# Mutating a nanobody against a Gmad2 domain

The target was a Gmad2 immunoglobulin-like domain-containing protein from Bacillaceae, possibly just one domain of it.

Target sequence: MIRDNQVIAGYARAFEANVLYQVVDDNEVVVTNETFTTAEYGAPSYSRFRDSIRFDRQPTTNRGELLGYTRSAMDGSIQDLVQTRVFFG

Starting nanobody: QVQLQESGGGLVQPGGSLRLSCAASGSFYRLNSMGWYRQDPGKGRELVALIGSGGETRYAGSVKGRFTISRDNAKNTVYLEMSSLKPEDTAVYYCNAVVLGRGGELADFWGQGTQVTVSS

The predicted pose of the binder on its target:
Amino acid sequence: MIRDNQVIAGYARAFEANVLYQVVDDNEVVVTNETFTTAEYGAPSYSRFRDSIRFDRQPTTNRGELLGYTRSAMDGSIQDLVQTRVFFG
Amino acid sequence: QVQLQESGGGLVQPGGSLRLSCAASGSFYRLNSMGWYRQDPGKGRELVALIGSGGETRYAGSVKGRFTISRDNAKNTVYLEMSSLKPEDTAVYYCNAVVLGRGGELADFWGQGTQVTVSS
Repeated sequence: MIRDNQVIAGYARAFEANVLYQVVDDNEVVVTNETFTTAEYGAPSYSRFRDSIRFDRQPTTNRGELLGYTRSAMDGSIQDLVQTRVFFG
Repeated sequence: QVQLQESGGGLVQPGGSLRLSCAASGSFYRLNSMGWYRQDPGKGRELVALIGSGGETRYAGSVKGRFTISRDNAKNTVYLEMSSLKPEDTAVYYCNAVVLGRGGELADFWGQGTQVTVSS
């Protein structure tokens, strides 16, 4: 269950990787516009990130999807893709 | 599918300015992040700047304060305003876009590149 200002945190692979995410509800309304996470420096293999999810629009369904992906700063490749089911509180 | 068309490269003296443009066309569900990468001969490609579909930006340290990325979502176009150009900025600049399909798949697309040369 997520609500406005919910903190998300985790680790992304790749030194200097850029992590982006967005949240869309089951009516395809973009609840959180695509944005970058705040990355912190860490071991060369992984970087810690922590961010607060903002609702740019109110969800119109009880459920949706969080789409997250990383882009390599070295070659632009999409490296890690996560799609996960979320519930709005 | 998706085509990216760059423009605006050229020859400029040190300290000069250029504006690159890249328009995306074709069929896609959503246009997600867009960006600019550059590559010197014999070296790997490196990130210059990224912009998310929500407008937030990231820059390589070597260009921060000198380059500005922006986008016009109505035109599916990304721009790179380059100022205070240095010989070290000489490279082929590539436009890149990440596209989301209706099945939830992501794919990236690249332009053909535009040459920027900074020389006295």

Numbering runs sequentially along each chain, without an antibody scheme. All structures and binding changes here were predicted by computer, and none was measured.

The starting nanobody used its CDR loops and its framework. CDR1 reached target Glu28 and Glu34, CDR2 lay along target Glu34 to Thr37, and CDR3 covered target Leu67, Tyr69, Arg71 and Ile78. Framework Tyr37, Leu47 and Trp110 met the target's Ser72 to Gly76 turn. A script chose each mutant's changes, building on the best design so far, the incumbent.

## 1. Glu56Asn/Asp108Gln

This mutant came out ahead in the prediction and became the incumbent. In CDR2, Asn56 kept the glutamate's hydrogen bond to target Thr35, and its packing shifted from target Phe36 toward Thr35. CDR3's Gln108 brushed more of the surface around target Asp75. Shedding negative charge may have suited this acidic target, though neither mutation was tested alone.

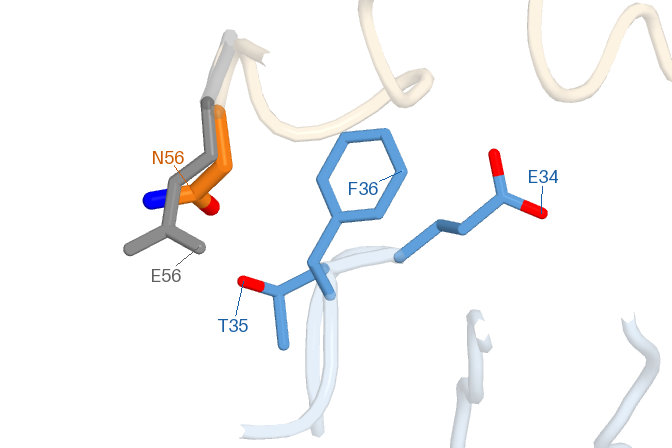
Glu56Asn beside target Glu34, Thr35 and Phe36, with the old side chain gray, the new one orange and the target's residues blue. Throughout, dashed lines are the polar contacts of just the one model drawn; the text goes by what most predictions agree on, which may be fewer bonds.

## 2. Arg30His/Gly104Leu

Predicted affinity increased, and both mutations were carried forward. CDR1's His30 packed on target Val30, replacing the arginine's hydrogen bond to the backbone of target Glu28. In CDR3, Leu104 gave up glycine's backbone bond to target Gln83 but rested on target Val24 and Glu65. The added packing plausibly helped, although CDR1's hydrogen bonds also rearranged.

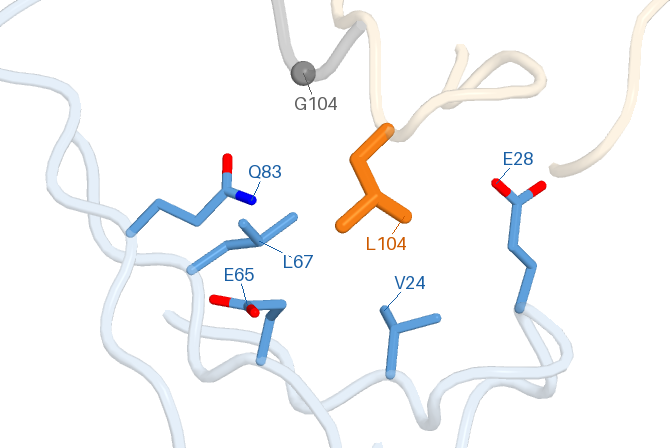
Gly104Leu with target Val24, Glu28, Glu65, Leu67 and Gln83.

## 3. Tyr29Met/Gly54Glu

The pair ranked far lower, and the model could not place it confidently. In the incumbent, CDR1's Tyr29 packed on and hydrogen-bonded to target Glu28, while CDR2's Gly54 paired backbones with target Glu34. A glutamate so near Glu34 may have been repelled.

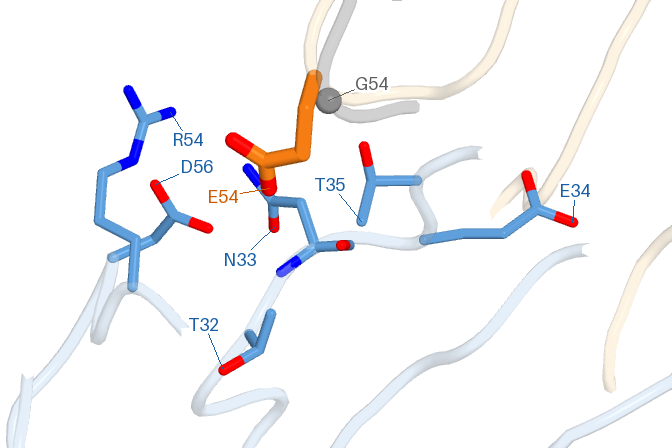
Gly54Glu laid onto the earlier pose, near target Asn33, Glu34 and Thr35.

## 4. Leu50Gly/Asn56Gly/Leu104Val

These mutations were expected to reduce affinity sharply, and no reliable pose emerged. The glycines removed CDR2 side chains that had covered target Phe36, and valine shortened the one reaching target Val24 and Glu65. Lost packing was a likely cause.

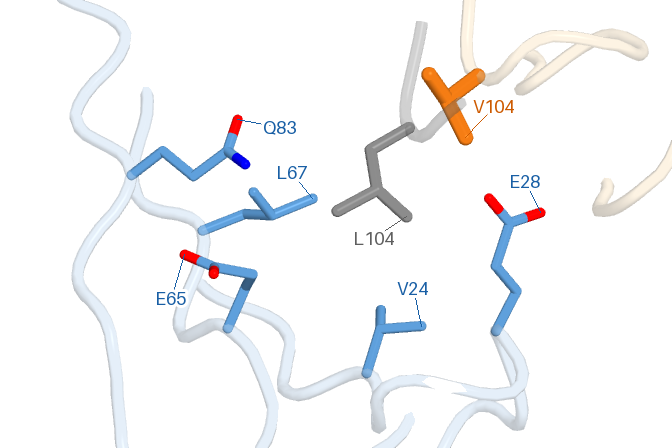
Leu104Val laid onto the earlier pose, near target Val24, Glu65 and Leu67.

## 5. Gly55Glu/Asn56Ser/Gln108Lys

This mutant fell far behind in the prediction, with its placement uncertain. Gly55 had made no steady contact, but Asn56 had bonded to target Thr35 and Phe36, and Gln108 to the backbone of target Asp75. Serine may have been too short, or losing glycine may have strained CDR2.

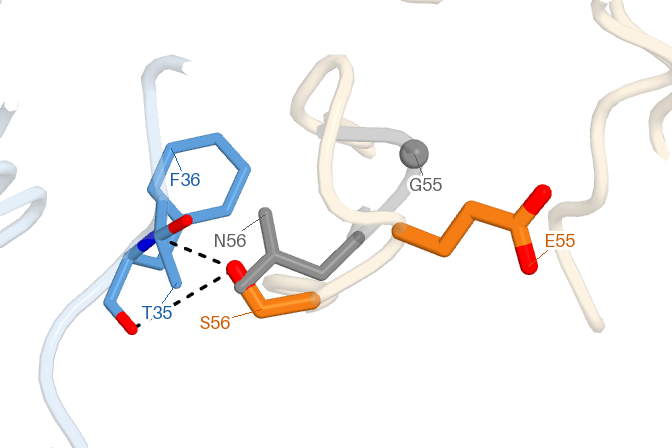
Asn56Ser and Gly55Glu with target Thr35 and Phe36.

## 6. Arg102His/Leu106Met

Predicted affinity dropped steeply, and no binding mode was convincing. Within CDR3, Arg102 had formed a salt bridge with target Glu28, and Leu106 had packed on target Tyr69 and Ile78. Histidine, shorter and mostly neutral, was probably a poor substitute in that bridge.

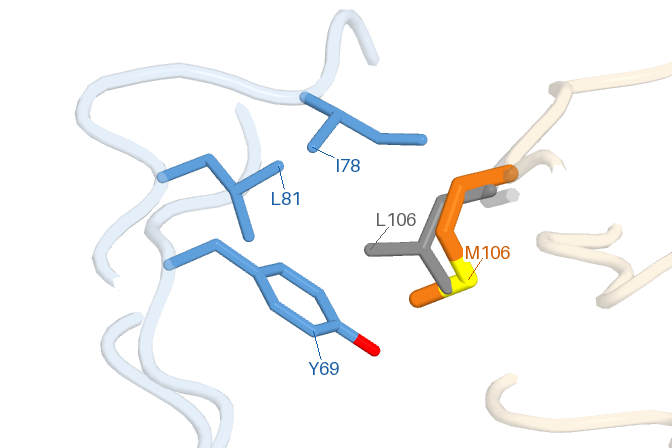
Leu106Met laid onto the earlier pose, near target Tyr69, Ile78 and Leu81.

## 7. Gly52Ala/Gly54Ser/Ala107Glu

The trio ranked higher and became the incumbent. Where Gly52 had only grazed the target, alanine packed on target Thr35 and Phe36. Ser54 kept the backbone pairing with target Glu34 and added hydrogen bonds to that backbone and to Thr35, although Asn56 stopped packing on Thr35. CDR3's Glu107, like the alanine, hardly touched target Ile78. The small CDR2 additions seemed the likeliest source of the gain.

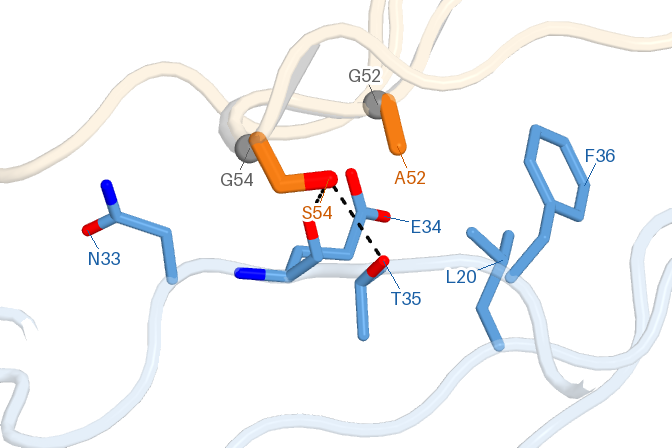
Gly54Ser and Gly52Ala with target Glu34, Thr35 and Phe36.

## 8. Tyr59Phe/Leu106Arg

Here predicted affinity decreased. Neither residue at CDR2 position 59 made steady contact. Arg106 left target Tyr69 and Ile78 for Leu81, while the binder's Leu100 moved onto the vacated patch. The binder also lost Gly103's bond to target Glu28 and Leu104's packing on target Val24, suggesting that a charge at this hydrophobic spot disturbed CDR3.

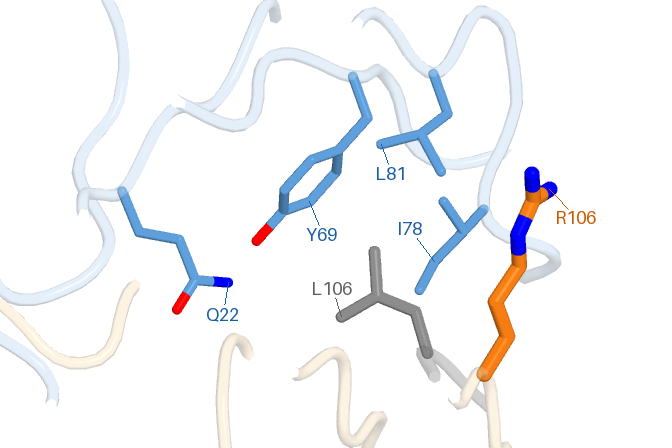
Leu106Arg with target Gln22, Tyr69, Ile78 and Leu81.

## 9. Asn56Met/Arg102Ile

This pair came out far behind in the prediction. The pose shifted, and neither new residue held a steady contact. Hydrophobic side chains could not reproduce Asn56's hydrogen bonds to target Thr35 and Phe36 or Arg102's bridge to target Glu28, which probably loosened both loops.

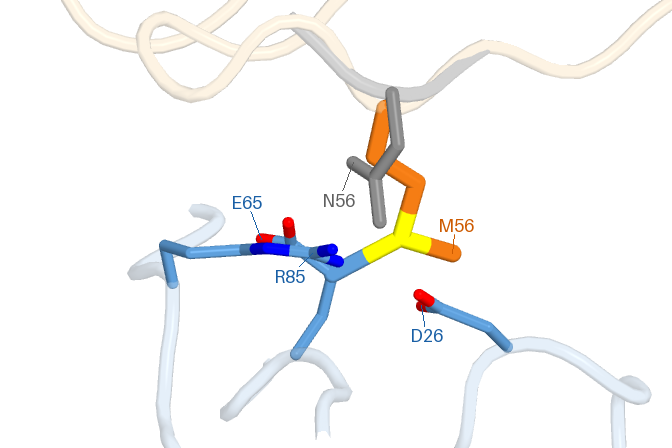
Asn56Met with the old binder laid onto the new pose, near target Asp26, Glu65 and Arg85.

## 10. Gly103Gln/Leu106Pro

The mutant ranked much lower. Gln103 lost glycine's backbone bond to target Glu28, and Pro106 kept target Ile78 but lost Tyr69. The unmutated Arg102 lost its salt bridge too, so these less flexible residues may have reshaped CDR3.

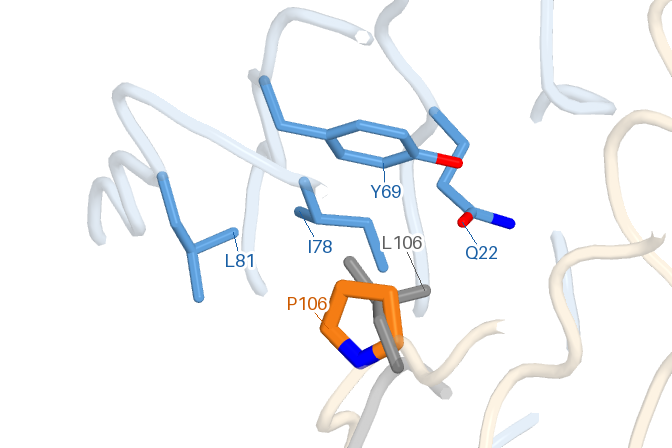
Leu106Pro with target Gln22, Tyr69, Ile78 and Leu81.

## 11. Tyr29His/Leu104Lys

Predicted affinity was essentially unchanged, so the incumbent stayed. His29 reproduced tyrosine's contacts with target Glu28. Lys104 still packed on target Val24, Glu65 and Leu67, trading contact with Glu28 for a bond to the backbone of target Asp25. Its long carbon chain apparently stood in for leucine.

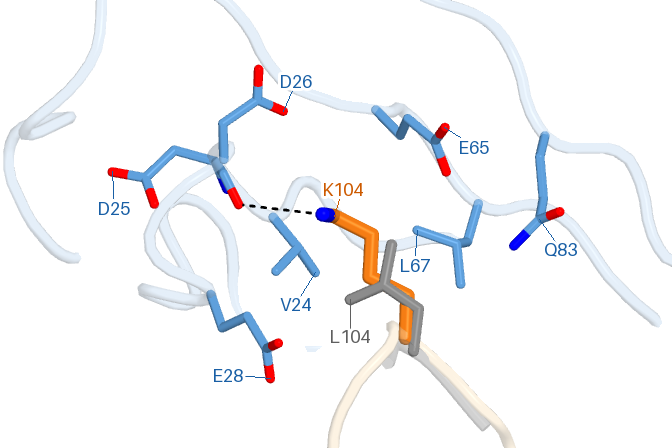
Leu104Lys with target Val24, Asp25, Glu65 and Leu67.

## 12. His30Leu/Asn56Thr/Leu100Tyr

A large loss of affinity was predicted. Yet Leu30 still packed on target Val30, Thr56 kept asparagine's bonds to target Thr35 and Phe36, and CDR3's Tyr100 packed on target Val24, which leucine had only skimmed. The contacts did not explain the result.

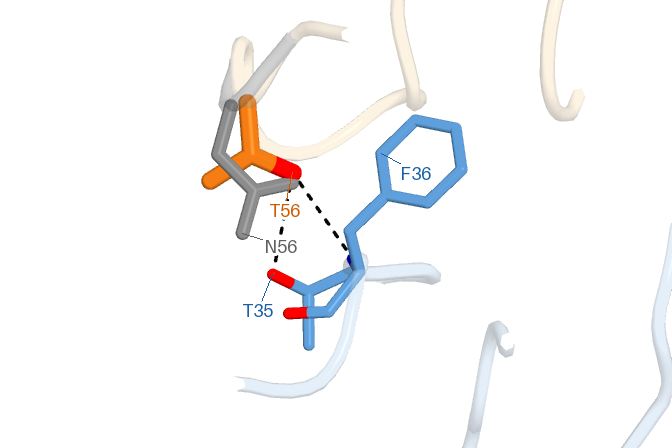
Asn56Thr with target Thr35 and Phe36.

## 13. Leu50His/Glu107Arg

This mutant ranked level with the incumbent and was not kept. His50 packed on target Phe36 and Arg71 as leucine had, though the binder's Arg58 lost its bond to the backbone of target Ala17. Position 107 remained at the fringe of target Ile78, perhaps explaining why a charge reversal was tolerated.

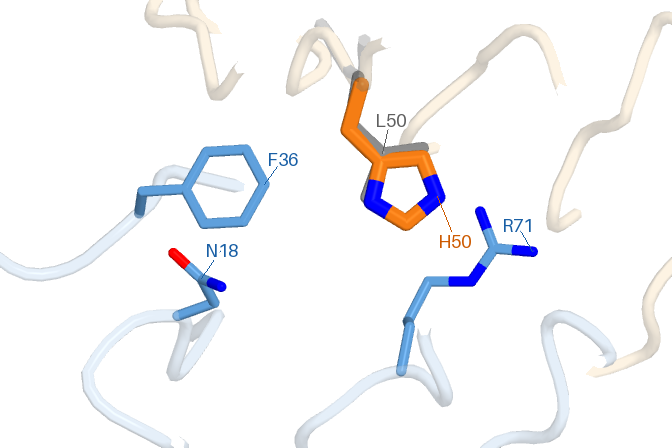
Leu50His with target Asn18, Phe36 and Arg71.

## 14. Ile51Val/Thr57Gln

The prediction hardly moved, and the incumbent remained. Both CDR2 positions only grazed target Phe36 before and after, so there was probably little to gain or lose.

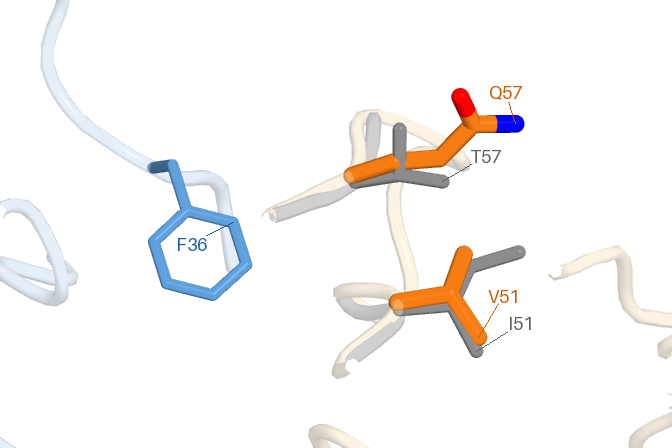
Thr57Gln and Ile51Val with target Phe36.

## 15. Leu50Ile/Gly103Tyr

These changes were expected to reduce affinity. Ile50 preserved the packing on target Phe36 and Arg71, but Tyr103 lost the backbone bond to target Glu28 and found no steady replacement. Elsewhere, the binder's Gln108 gained a bond to target Arg71, while its Tyr37 slipped off target Ala73. Losing the glycine seemed the likelier culprit.

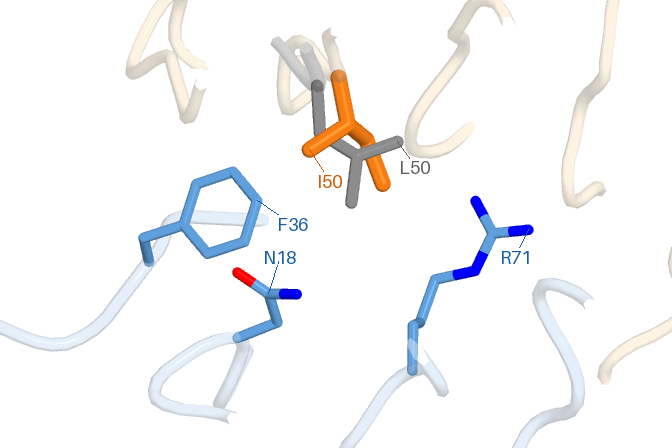
Leu50Ile with target Asn18, Phe36 and Arg71.

## 16. Ser53Ile/Arg102Asn

The pair ranked far lower and had no dependable pose. CDR2's Ser53 had been closely hydrogen-bonded to target Glu34, where bulky isoleucine may not have fitted. Neutral Asn102 could not form the salt bridge to target Glu28.

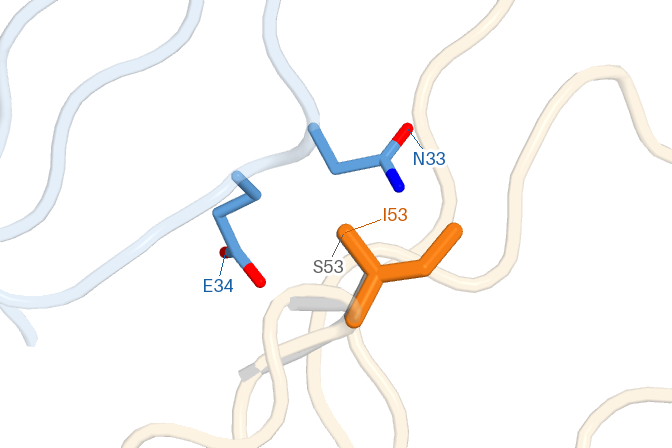
Ser53Ile laid onto the earlier pose, near target Asn33 and Glu34.

## 17. Thr57Ile/Val98Thr

This mutant came out behind in the prediction. Position 57 stayed peripheral, and CDR3's Thr98 packed on target Arg71 and Ile78 as valine had. The binder's Gln108 gained a bond to target Gly76, while its Arg58 lost one to target Ala17. Burying a hydroxyl against Ile78 may have been costly.

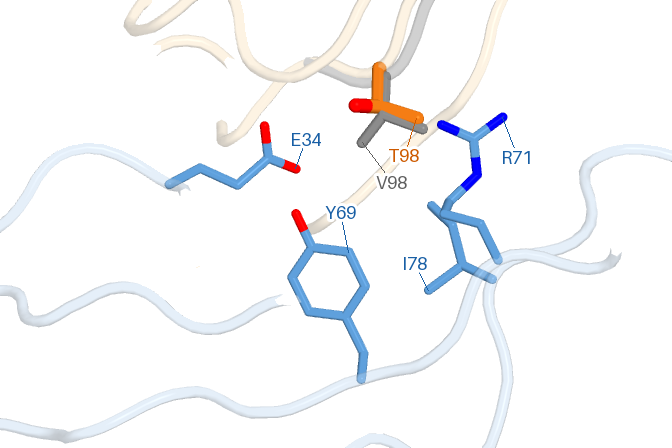
Val98Thr with target Glu34, Tyr69, Arg71 and Ile78.

## What the target wants

Mutant 7 was the best overall, carrying Arg30His/Gly52Ala/Gly54Ser/Glu56Asn/Gly104Leu/Ala107Glu/Asp108Gln. It ranked far above the start, with a moderately confident predicted interface.

Final nanobody: QVQLQESGGGLVQPGGSLRLSCAASGSFYHLNSMGWYRQDPGKGRELVALIASSGNTRYAGSVKGRFTISRDNAKNTVYLEMSSLKPEDTAVYYCNAVVLGRGLELEQFWGQGTQVTVSS

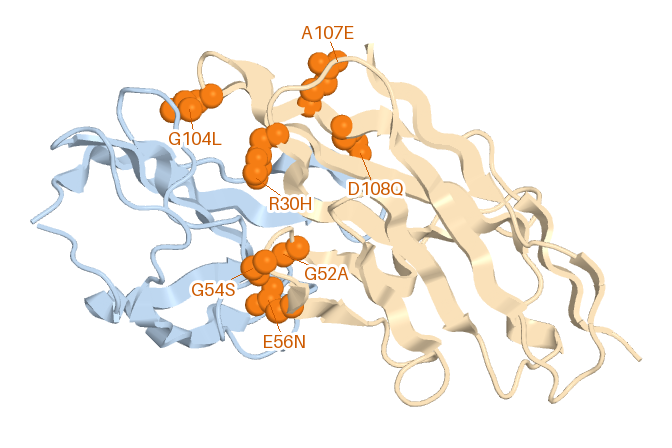
The final complex, with the target pale blue, the binder pale orange and side chains that differ from the start as orange spheres.

Because mutations always came in groups, preferences at single positions remain inferences. Along target Glu34 to Phe36, the predictions favored compact CDR2 residues: Ala52 for packing, and Ser53, Ser54 and Asn56 for hydrogen bonds. Binder position 50 accepted leucine or histidine against target Phe36 and Arg71.

At target Glu28, they favored the binder's positive Arg102 and flexible Gly103, with tyrosine or histidine at 29. Hydrophobic Val98 and Leu106 suited the patch around target Ile78, while binder position 104 took leucine or lysine to reach target Val24 and Leu67. The unmutated Asn32, Ser33 and Asn96 supplied further hydrogen bonds, and the framework held the turn around target Ala73.

The predictions argued against replacing the binder's Asn56, Arg102, Gly103 or Leu106, placing bulk or negative charge beside target Glu34, or stripping side chains away from target Phe36.